Reshaping a nanobody against the S4 domain of RsuA

A tryptophan on a loop, flanked by leucines from nearby helices, gave this site its greasy centre, with glutamates and an arginine around the rim. The target was the S4 RNA-binding domain of ribosomal small subunit pseudouridine synthase A (RsuA) from Vibrio cholerae serotype O1. All structures and binding effects here were model predictions, and experiments might show otherwise.

Target sequence: MRLDKFLCDALGTTRKEATQLLKSGEVTVDDVVQKSGAFKLKETSCVEWQGREITLHGPRYIMMHKP

Starting nanobody, numbered sequentially along its chain: DVQLQESGGGSVQAGGSLTLSCTASGLDADRSYNGWYRQAPGKERELIATINSYGDTNYKDSVQGRFIITRDNTGDNTKSTVTLQMNRLKPEDTAVYYCNTFDFSTMSDTWGQGTRVTVSS

The binder's Tyr33 in CDR1, with Phe102 and Phe104 in CDR3, surrounded that tryptophan, the target's Trp49, while CDR2 lay along target residues Ala10 to Gly12. Each mutant was built on the best design so far, the incumbent, and compared with it. Substitutions always refer to the binder.

When Tyr33Glu, Asn58Asp and Met107Leu were introduced into the starting design, predicted binding declined. Tyr33 had rested on the target's Leu11, Trp49 and Arg52, Asn58 in CDR2 on His57, and Met107 in CDR3 on Glu17, Gln20 and Leu21. The mutant could not be placed reliably, leaving its new contacts unknown.

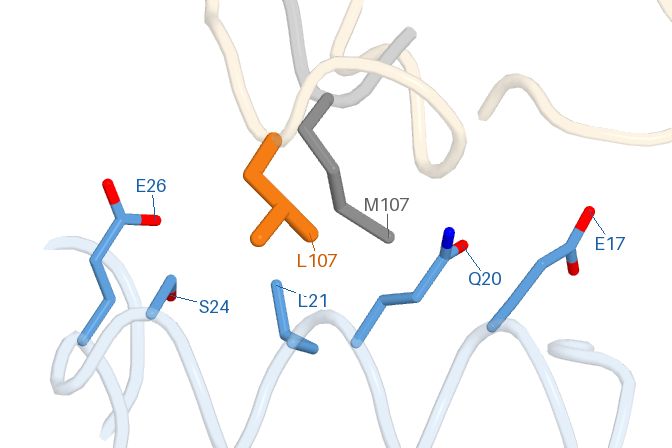
Met107Leu overlaid on the incumbent's pose near target Glu17, Gln20 and Leu21, with the old side chain gray, the new one orange and target residues blue. Each close-up shows one of several predicted models, with close polar atoms joined by dashes; the description keeps to bonds found in a majority of the models.

Introduced together, Tyr33Glu and Ser53Pro greatly impaired predicted binding. Ser53 in CDR2 had hydrogen-bonded to the backbone of the target's Gly12. Proline cannot donate a hydrogen bond, and glutamate offers no ring for packing, but without a dependable pose neither loss could be singled out.

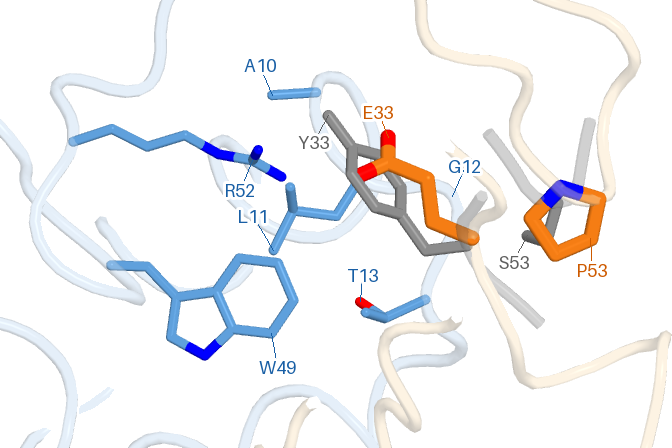
Tyr33Glu and Ser53Pro overlaid on the incumbent's pose beside target Leu11, Gly12, Trp49 and Arg52.

Carrying Tyr33Glu, Ser53Pro and Met107Leu, the modelled complex appeared far less stable than the incumbent. Its arrangement was again uncertain. Adding leucine at 107, beside the target's Leu21, did not rescue the previous pair.

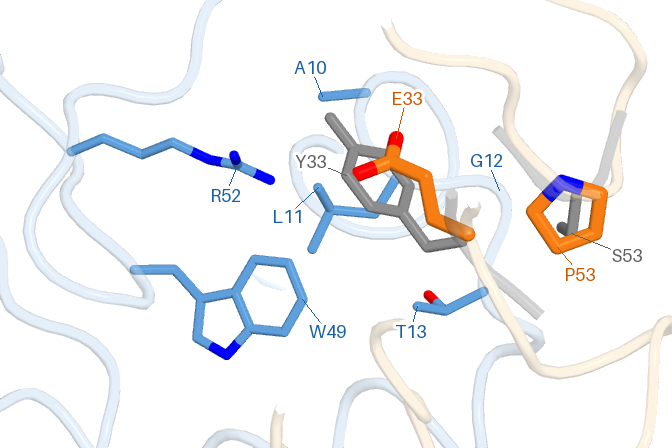
Tyr33Glu and Ser53Pro from the triple mutant, overlaid on the incumbent's pose near target Gly12, Trp49 and Arg52.

With Arg31Lys, Tyr33Lys and Phe102Glu, the binder was predicted to attach much less firmly. Arg31 in CDR1 had formed a salt bridge with the target's Glu17 and a hydrogen bond to the Gly12 backbone, while Phe102 had touched Leu21 and Trp49. No convincing pose emerged, though putting charges in place of both rings plausibly left the hydrophobic centre poorly covered.

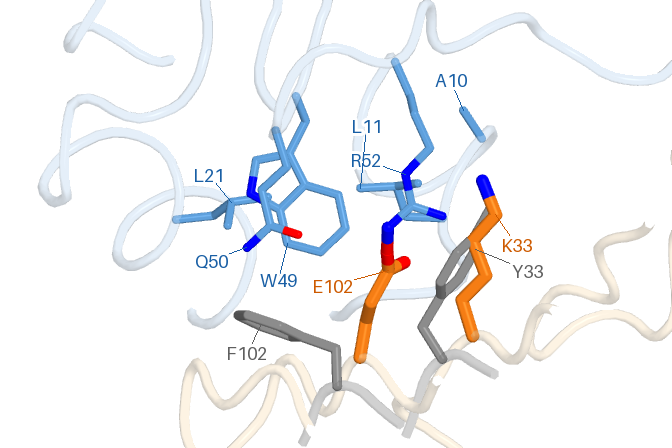
Tyr33Lys and Phe102Glu near target Leu11, Leu21, Trp49 and Arg52.

If Tyr54Thr, Asp56Gln and Phe104Lys were introduced, binding was expected to weaken sharply. In CDR2, Tyr54 had leaned on the target's Gly12 and Asp56 had only grazed His57. Phe104 had nestled among Leu11, Thr13, Glu17 and Trp49, where a lysine could be costly to bury, although the mutant's own position was unresolved.

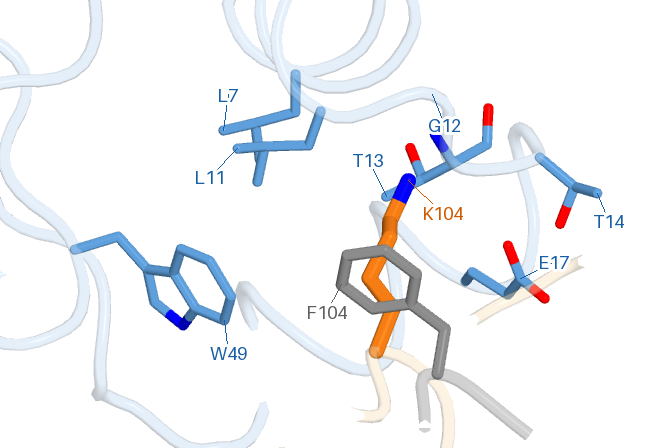
Phe104Lys overlaid on the incumbent's pose among target Leu11, Thr13, Glu17 and Trp49.

Tyr33Trp, Asn52Ser and Phe104Trp together probably impaired binding, by the model's estimate. Asn52 in CDR2 had touched the target's Leu11 and hydrogen-bonded to the Ala10 backbone. Serine is shorter, and the tryptophans may have crowded the centre, but there was no trustworthy pose to check.

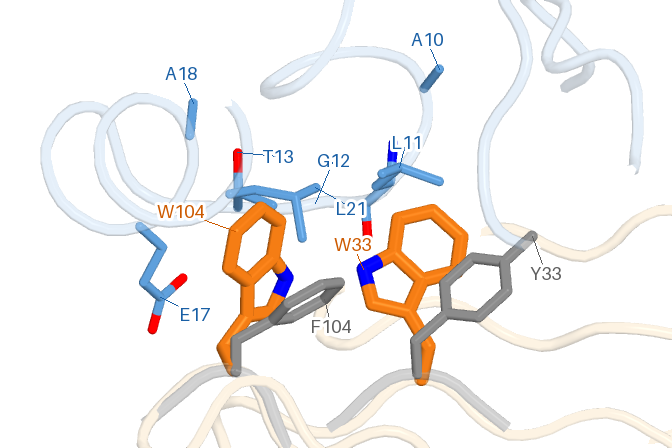
Phe104Trp and Tyr33Trp overlaid on the incumbent's pose near target Leu11, Thr13, Glu17 and Leu21.

When Arg31Glu, Tyr33Glu and Met107Gln entered the incumbent, computed binding fell. The charge reversal at 31 would set an acid opposite the target's Glu17, and glutamine at 107 would be a more polar neighbour for Leu21. With the docking uncertain, both remained suspicions.

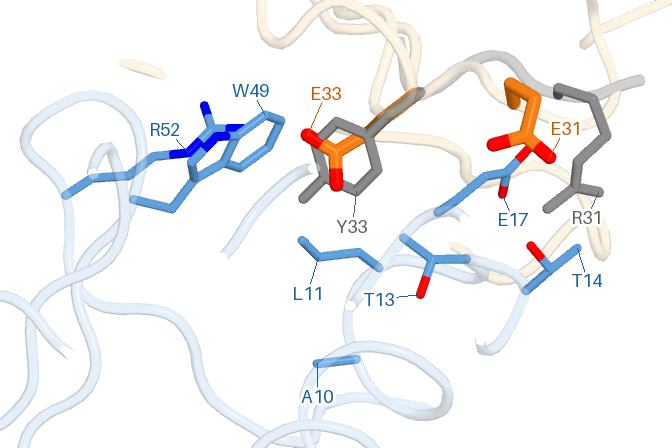
Tyr33Glu and Arg31Glu overlaid on the incumbent's pose near target Glu17, Trp49 and Arg52.

In this binder, Tyr33Arg, Asn52Pro and Phe104Tyr severely impaired predicted binding. The mutant found no clear footing. Arginine at 33 would face the like charge of the target's Arg52, proline at 52 could not repeat the bond to Ala10, and tyrosine at 104 would bring a hydroxyl into largely nonpolar surroundings.

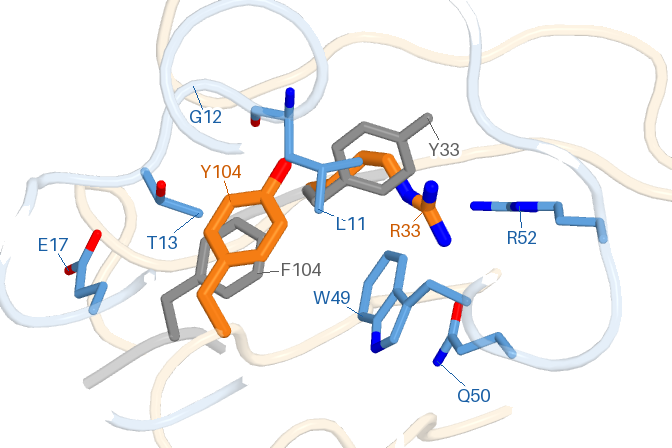
Phe104Tyr and Tyr33Arg overlaid on the incumbent's pose beside target Leu11, Trp49 and Arg52.

Bearing Arg31Gln, Ser53Ala and Asn100Arg, the computed complex looked much less stable than the incumbent. Glutamine could not keep the salt bridge to the target's Glu17, and alanine lacked serine's hydroxyl beside Gly12. Asn100 in CDR3 had merely brushed Gln50, and the model could not say where its bulkier replacement went.

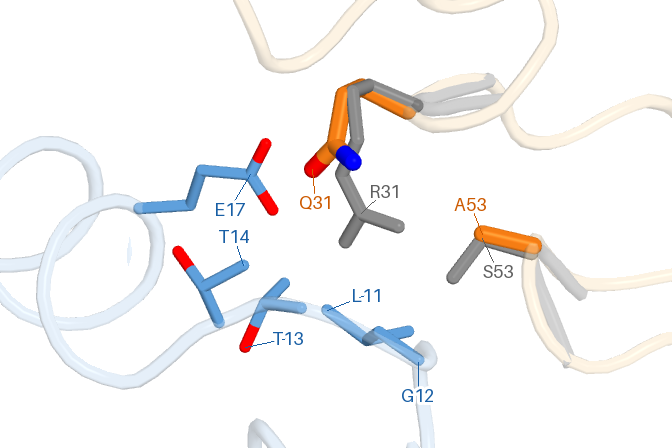
Arg31Gln and Ser53Ala overlaid on the incumbent's pose near target Gly12, Thr13 and Glu17.

Carrying Phe102Ile, Phe104Leu and Asp109His, the binder was expected to hold less firmly. Both phenylalanines had met the target's Trp49, and Asp109 in CDR3 had hydrogen-bonded to Gln50. The new pose was doubtful, but since isoleucine and leucine are also hydrophobic, ring size and flatness may have mattered.

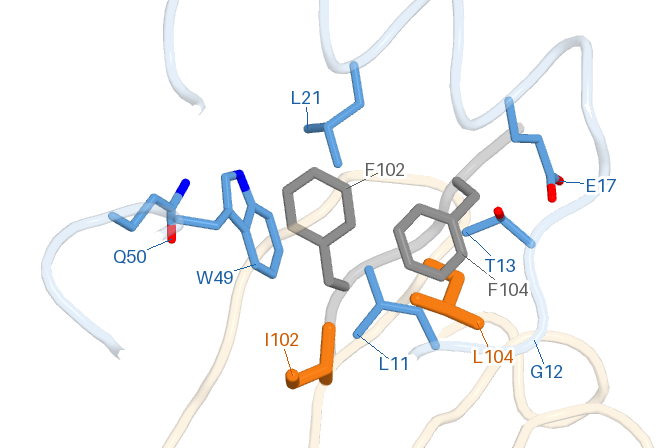
Phe104Leu and Phe102Ile near target Leu11, Leu21 and Trp49.

If Tyr33Phe, Phe102Ser and Ser105Glu were made, the prediction was for weaker binding. Position 33 lost only a hydroxyl, whereas 102 lost its ring against the target's Leu21 and Trp49. Ser105 in CDR3 had skimmed Glu17, which might repel a glutamate. No firm placement distinguished these possibilities.

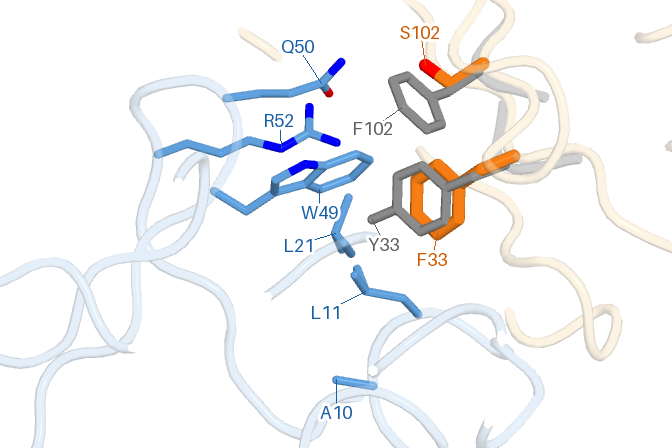
Tyr33Phe and Phe102Ser overlaid on the incumbent's pose near target Leu21, Trp49 and Arg52.

Tyr33Glu, Tyr54Lys and Asp109Asn probably improved binding, according to the model, and this mutant became the incumbent. Glu33 traded the tyrosine's packing for a salt bridge with the target's Arg52. Lys54 still lay against Gly12 and Asn109 kept the hydrogen bond to Gln50, although the binder's Asn52 lost its bond to Ala10. The salt bridge was an appealing explanation, yet Tyr33Glu had appeared in several losing mutants. Any benefit presumably depended on its companions, which here offset its negative charge.

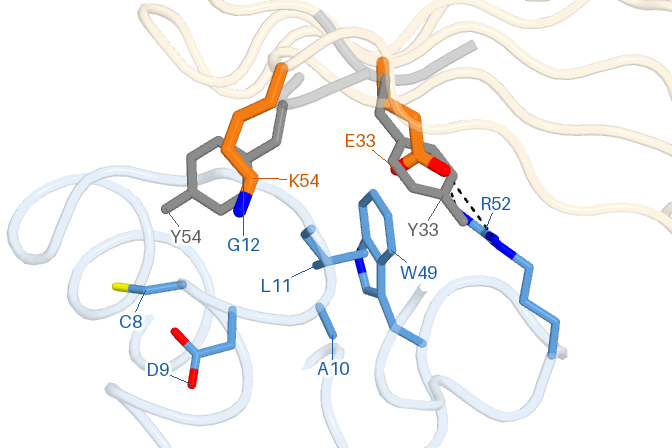
Tyr33Glu and Tyr54Lys beside target Leu11, Gly12, Trp49 and Arg52.

When Ser53Arg, Thr57Asn and Phe102Leu were added to this new incumbent, predicted binding dropped steeply. Ser53 had still been bonded to the target's Gly12, and Thr57 in CDR2 had scarcely reached His57. The complex was too uncertain to read, but a long arginine against the backbone or a missing ring beside Trp49 could have been responsible.

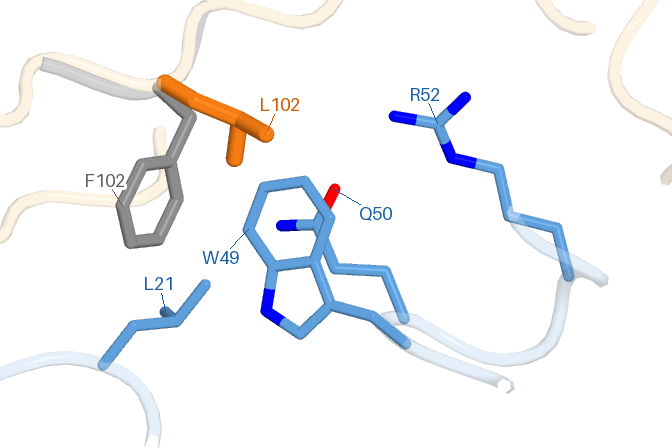
Phe102Leu overlaid on the incumbent's pose near target Leu21, Trp49 and Gln50.

Introduced into the same binder, Ser32Ala, Ser53Pro and Thr57Leu greatly improved predicted binding, and all were carried forward. Pro53 packed against the target's Gly12 in place of serine's hydrogen bond. Position 32 in CDR1 made no lasting contact before or after, and 57 remained at the fringe of His57. These contacts did not explain so large a gain. Proline may have steadied CDR2, but it had accompanied large losses earlier, so any such effect depended on context.

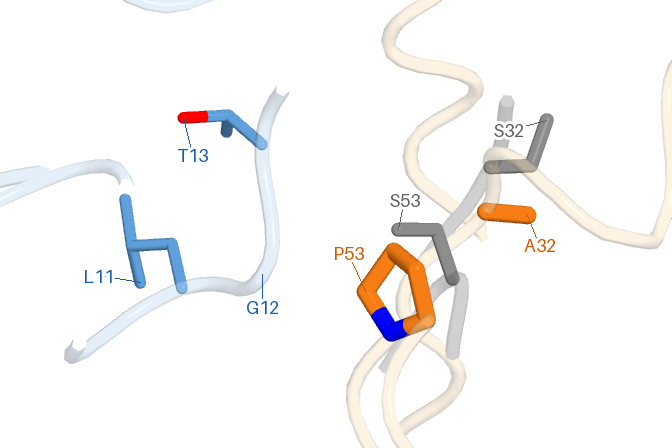
Ser53Pro and Ser32Ala near target Leu11, Gly12 and Thr13.

Carrying Glu33Trp and Lys54Gln, the modelled complex appeared far less stable than that incumbent. Trp33 lay against the target's Trp49 but gave up the salt bridge to Arg52, while Gln54 touched Gly12 as lysine had. This suggested that the charge pair was worth more than extra aromatic packing in this background, though losing the lysine's charge may also have contributed.

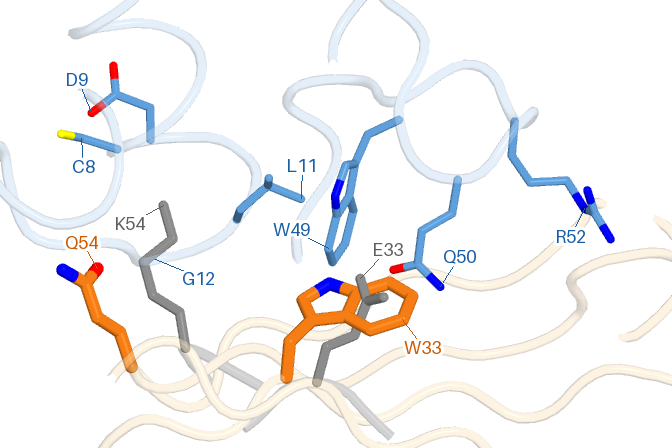
Glu33Trp and Lys54Gln near target Gly12, Trp49 and Arg52.

With Arg31Thr, Asp56Phe and Phe104Ile, the binder was predicted to grip far less firmly, and its pose was indeterminate. Asp56 had only edged up to the target's Asp9 and His57. Likelier causes were losing arginine's reach to Glu17 and Gly12, and losing the ring between Leu11 and Trp49.

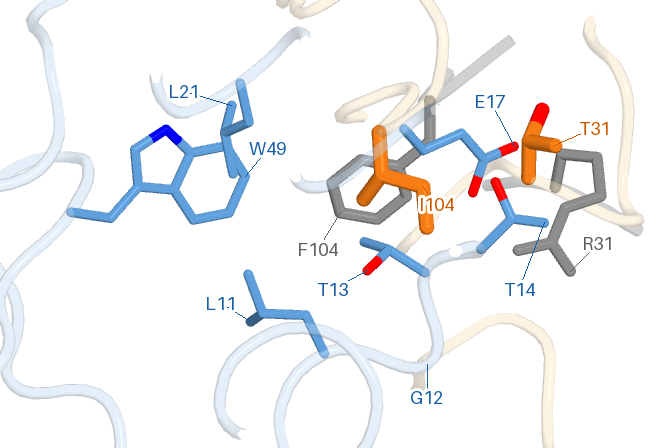
Phe104Ile and Arg31Thr overlaid on the incumbent's pose near target Leu11, Gly12, Glu17 and Trp49.

If Phe102Tyr and Met107Leu were introduced, binding was expected to improve, and this mutant took over as incumbent. Tyr102 kept the packing against the target's Leu21 and Trp49, extended it to Glu26 and Gln50, and hydrogen-bonded to Glu26. Leu107 retained Leu21 but let go of Glu17 and Gln20. A ring whose hydroxyl reached the polar rim seemed the likelier source of the gain, though the pair was never separated.

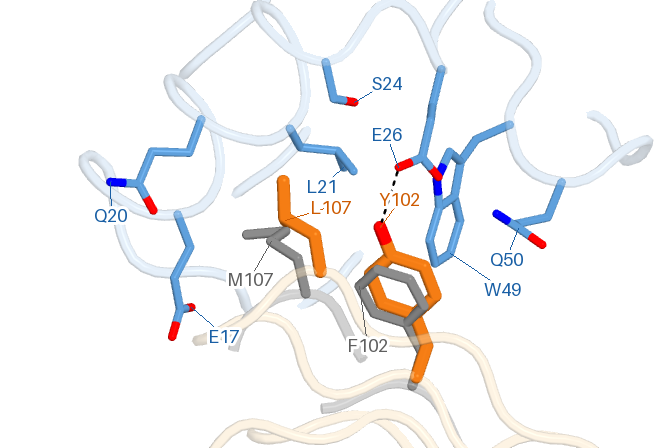
Phe102Tyr and Met107Leu beside target Leu21, Glu26, Trp49 and Gln50.

Pro53Phe, Phe104Thr and Leu107Arg probably impaired binding severely, in the model's estimate, and the incumbent stayed. The mutant had no credible pose. It put a bulky ring where proline had met the target's Gly12, shrank the side chain facing Leu11 and Trp49, and brought a charge toward Leu21, any of which could have spoiled the fit.

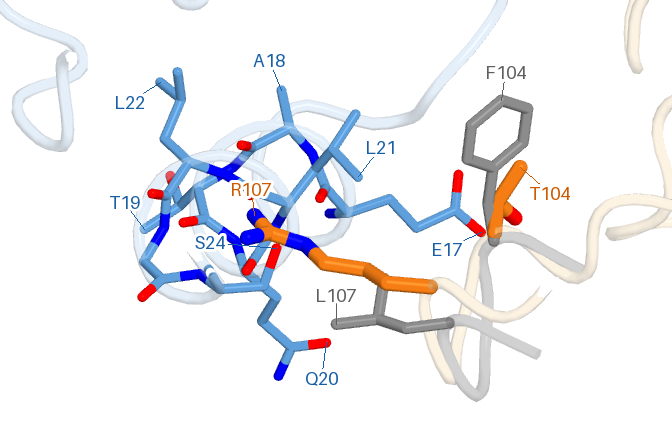
Leu107Arg and Phe104Thr overlaid on the incumbent's pose near target Glu17, Gln20 and Leu21.

The best design overall therefore carried Ser32Ala, Tyr33Glu, Ser53Pro, Tyr54Lys, Thr57Leu, Phe102Tyr, Met107Leu and Asp109Asn. It was predicted to bind far better than the starting nanobody, with a confidently modelled interface.

Final sequence: DVQLQESGGGSVQAGGSLTLSCTASGLDADRAENGWYRQAPGKERELIATINPKGDLNYKDSVQGRFIITRDNTGDNTKSTVTLQMNRLKPEDTAVYYCNTYDFSTLSNTWGQGTRVTVSS

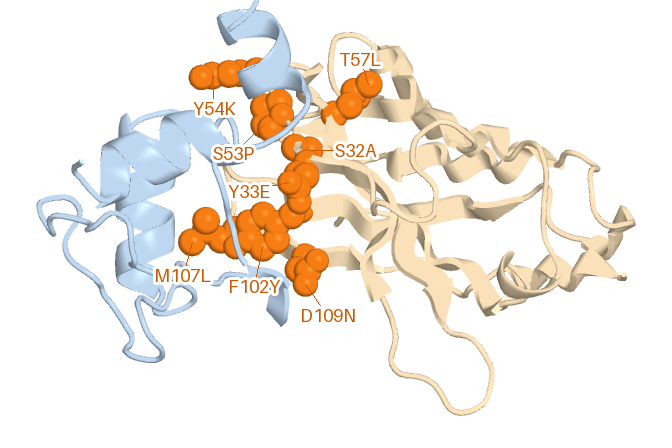
The whole final complex, with the target pale blue, the binder pale orange and side chains that differ from the start as orange spheres.

For this target, the predictions favored an aromatic core with complementary charges at its edges. The core was the binder's Phe104, against the target's Leu11 and Trp49, and Tyr102, which covered Leu21 and Trp49 while bonding to Glu26. At the edges, binder Arg31 paired with target Glu17 and binder Glu33 with target Arg52. In support, the favored binder had proline at 53 and lysine at 54 against Gly12, leucine at 107 against Leu21, and asparagine at 109 bonding to Gln50.

The predictions disfavored every mutant that replaced Arg31 or Phe104, removed the ring at 102, put a positive charge or tryptophan at 33, or placed a large side chain at 53. Because substitutions always came in groups, these were patterns and not isolated effects. Glu33, Pro53 and Leu107 each appeared in both losing and winning mutants, so the predictions favored them as parts of a combination.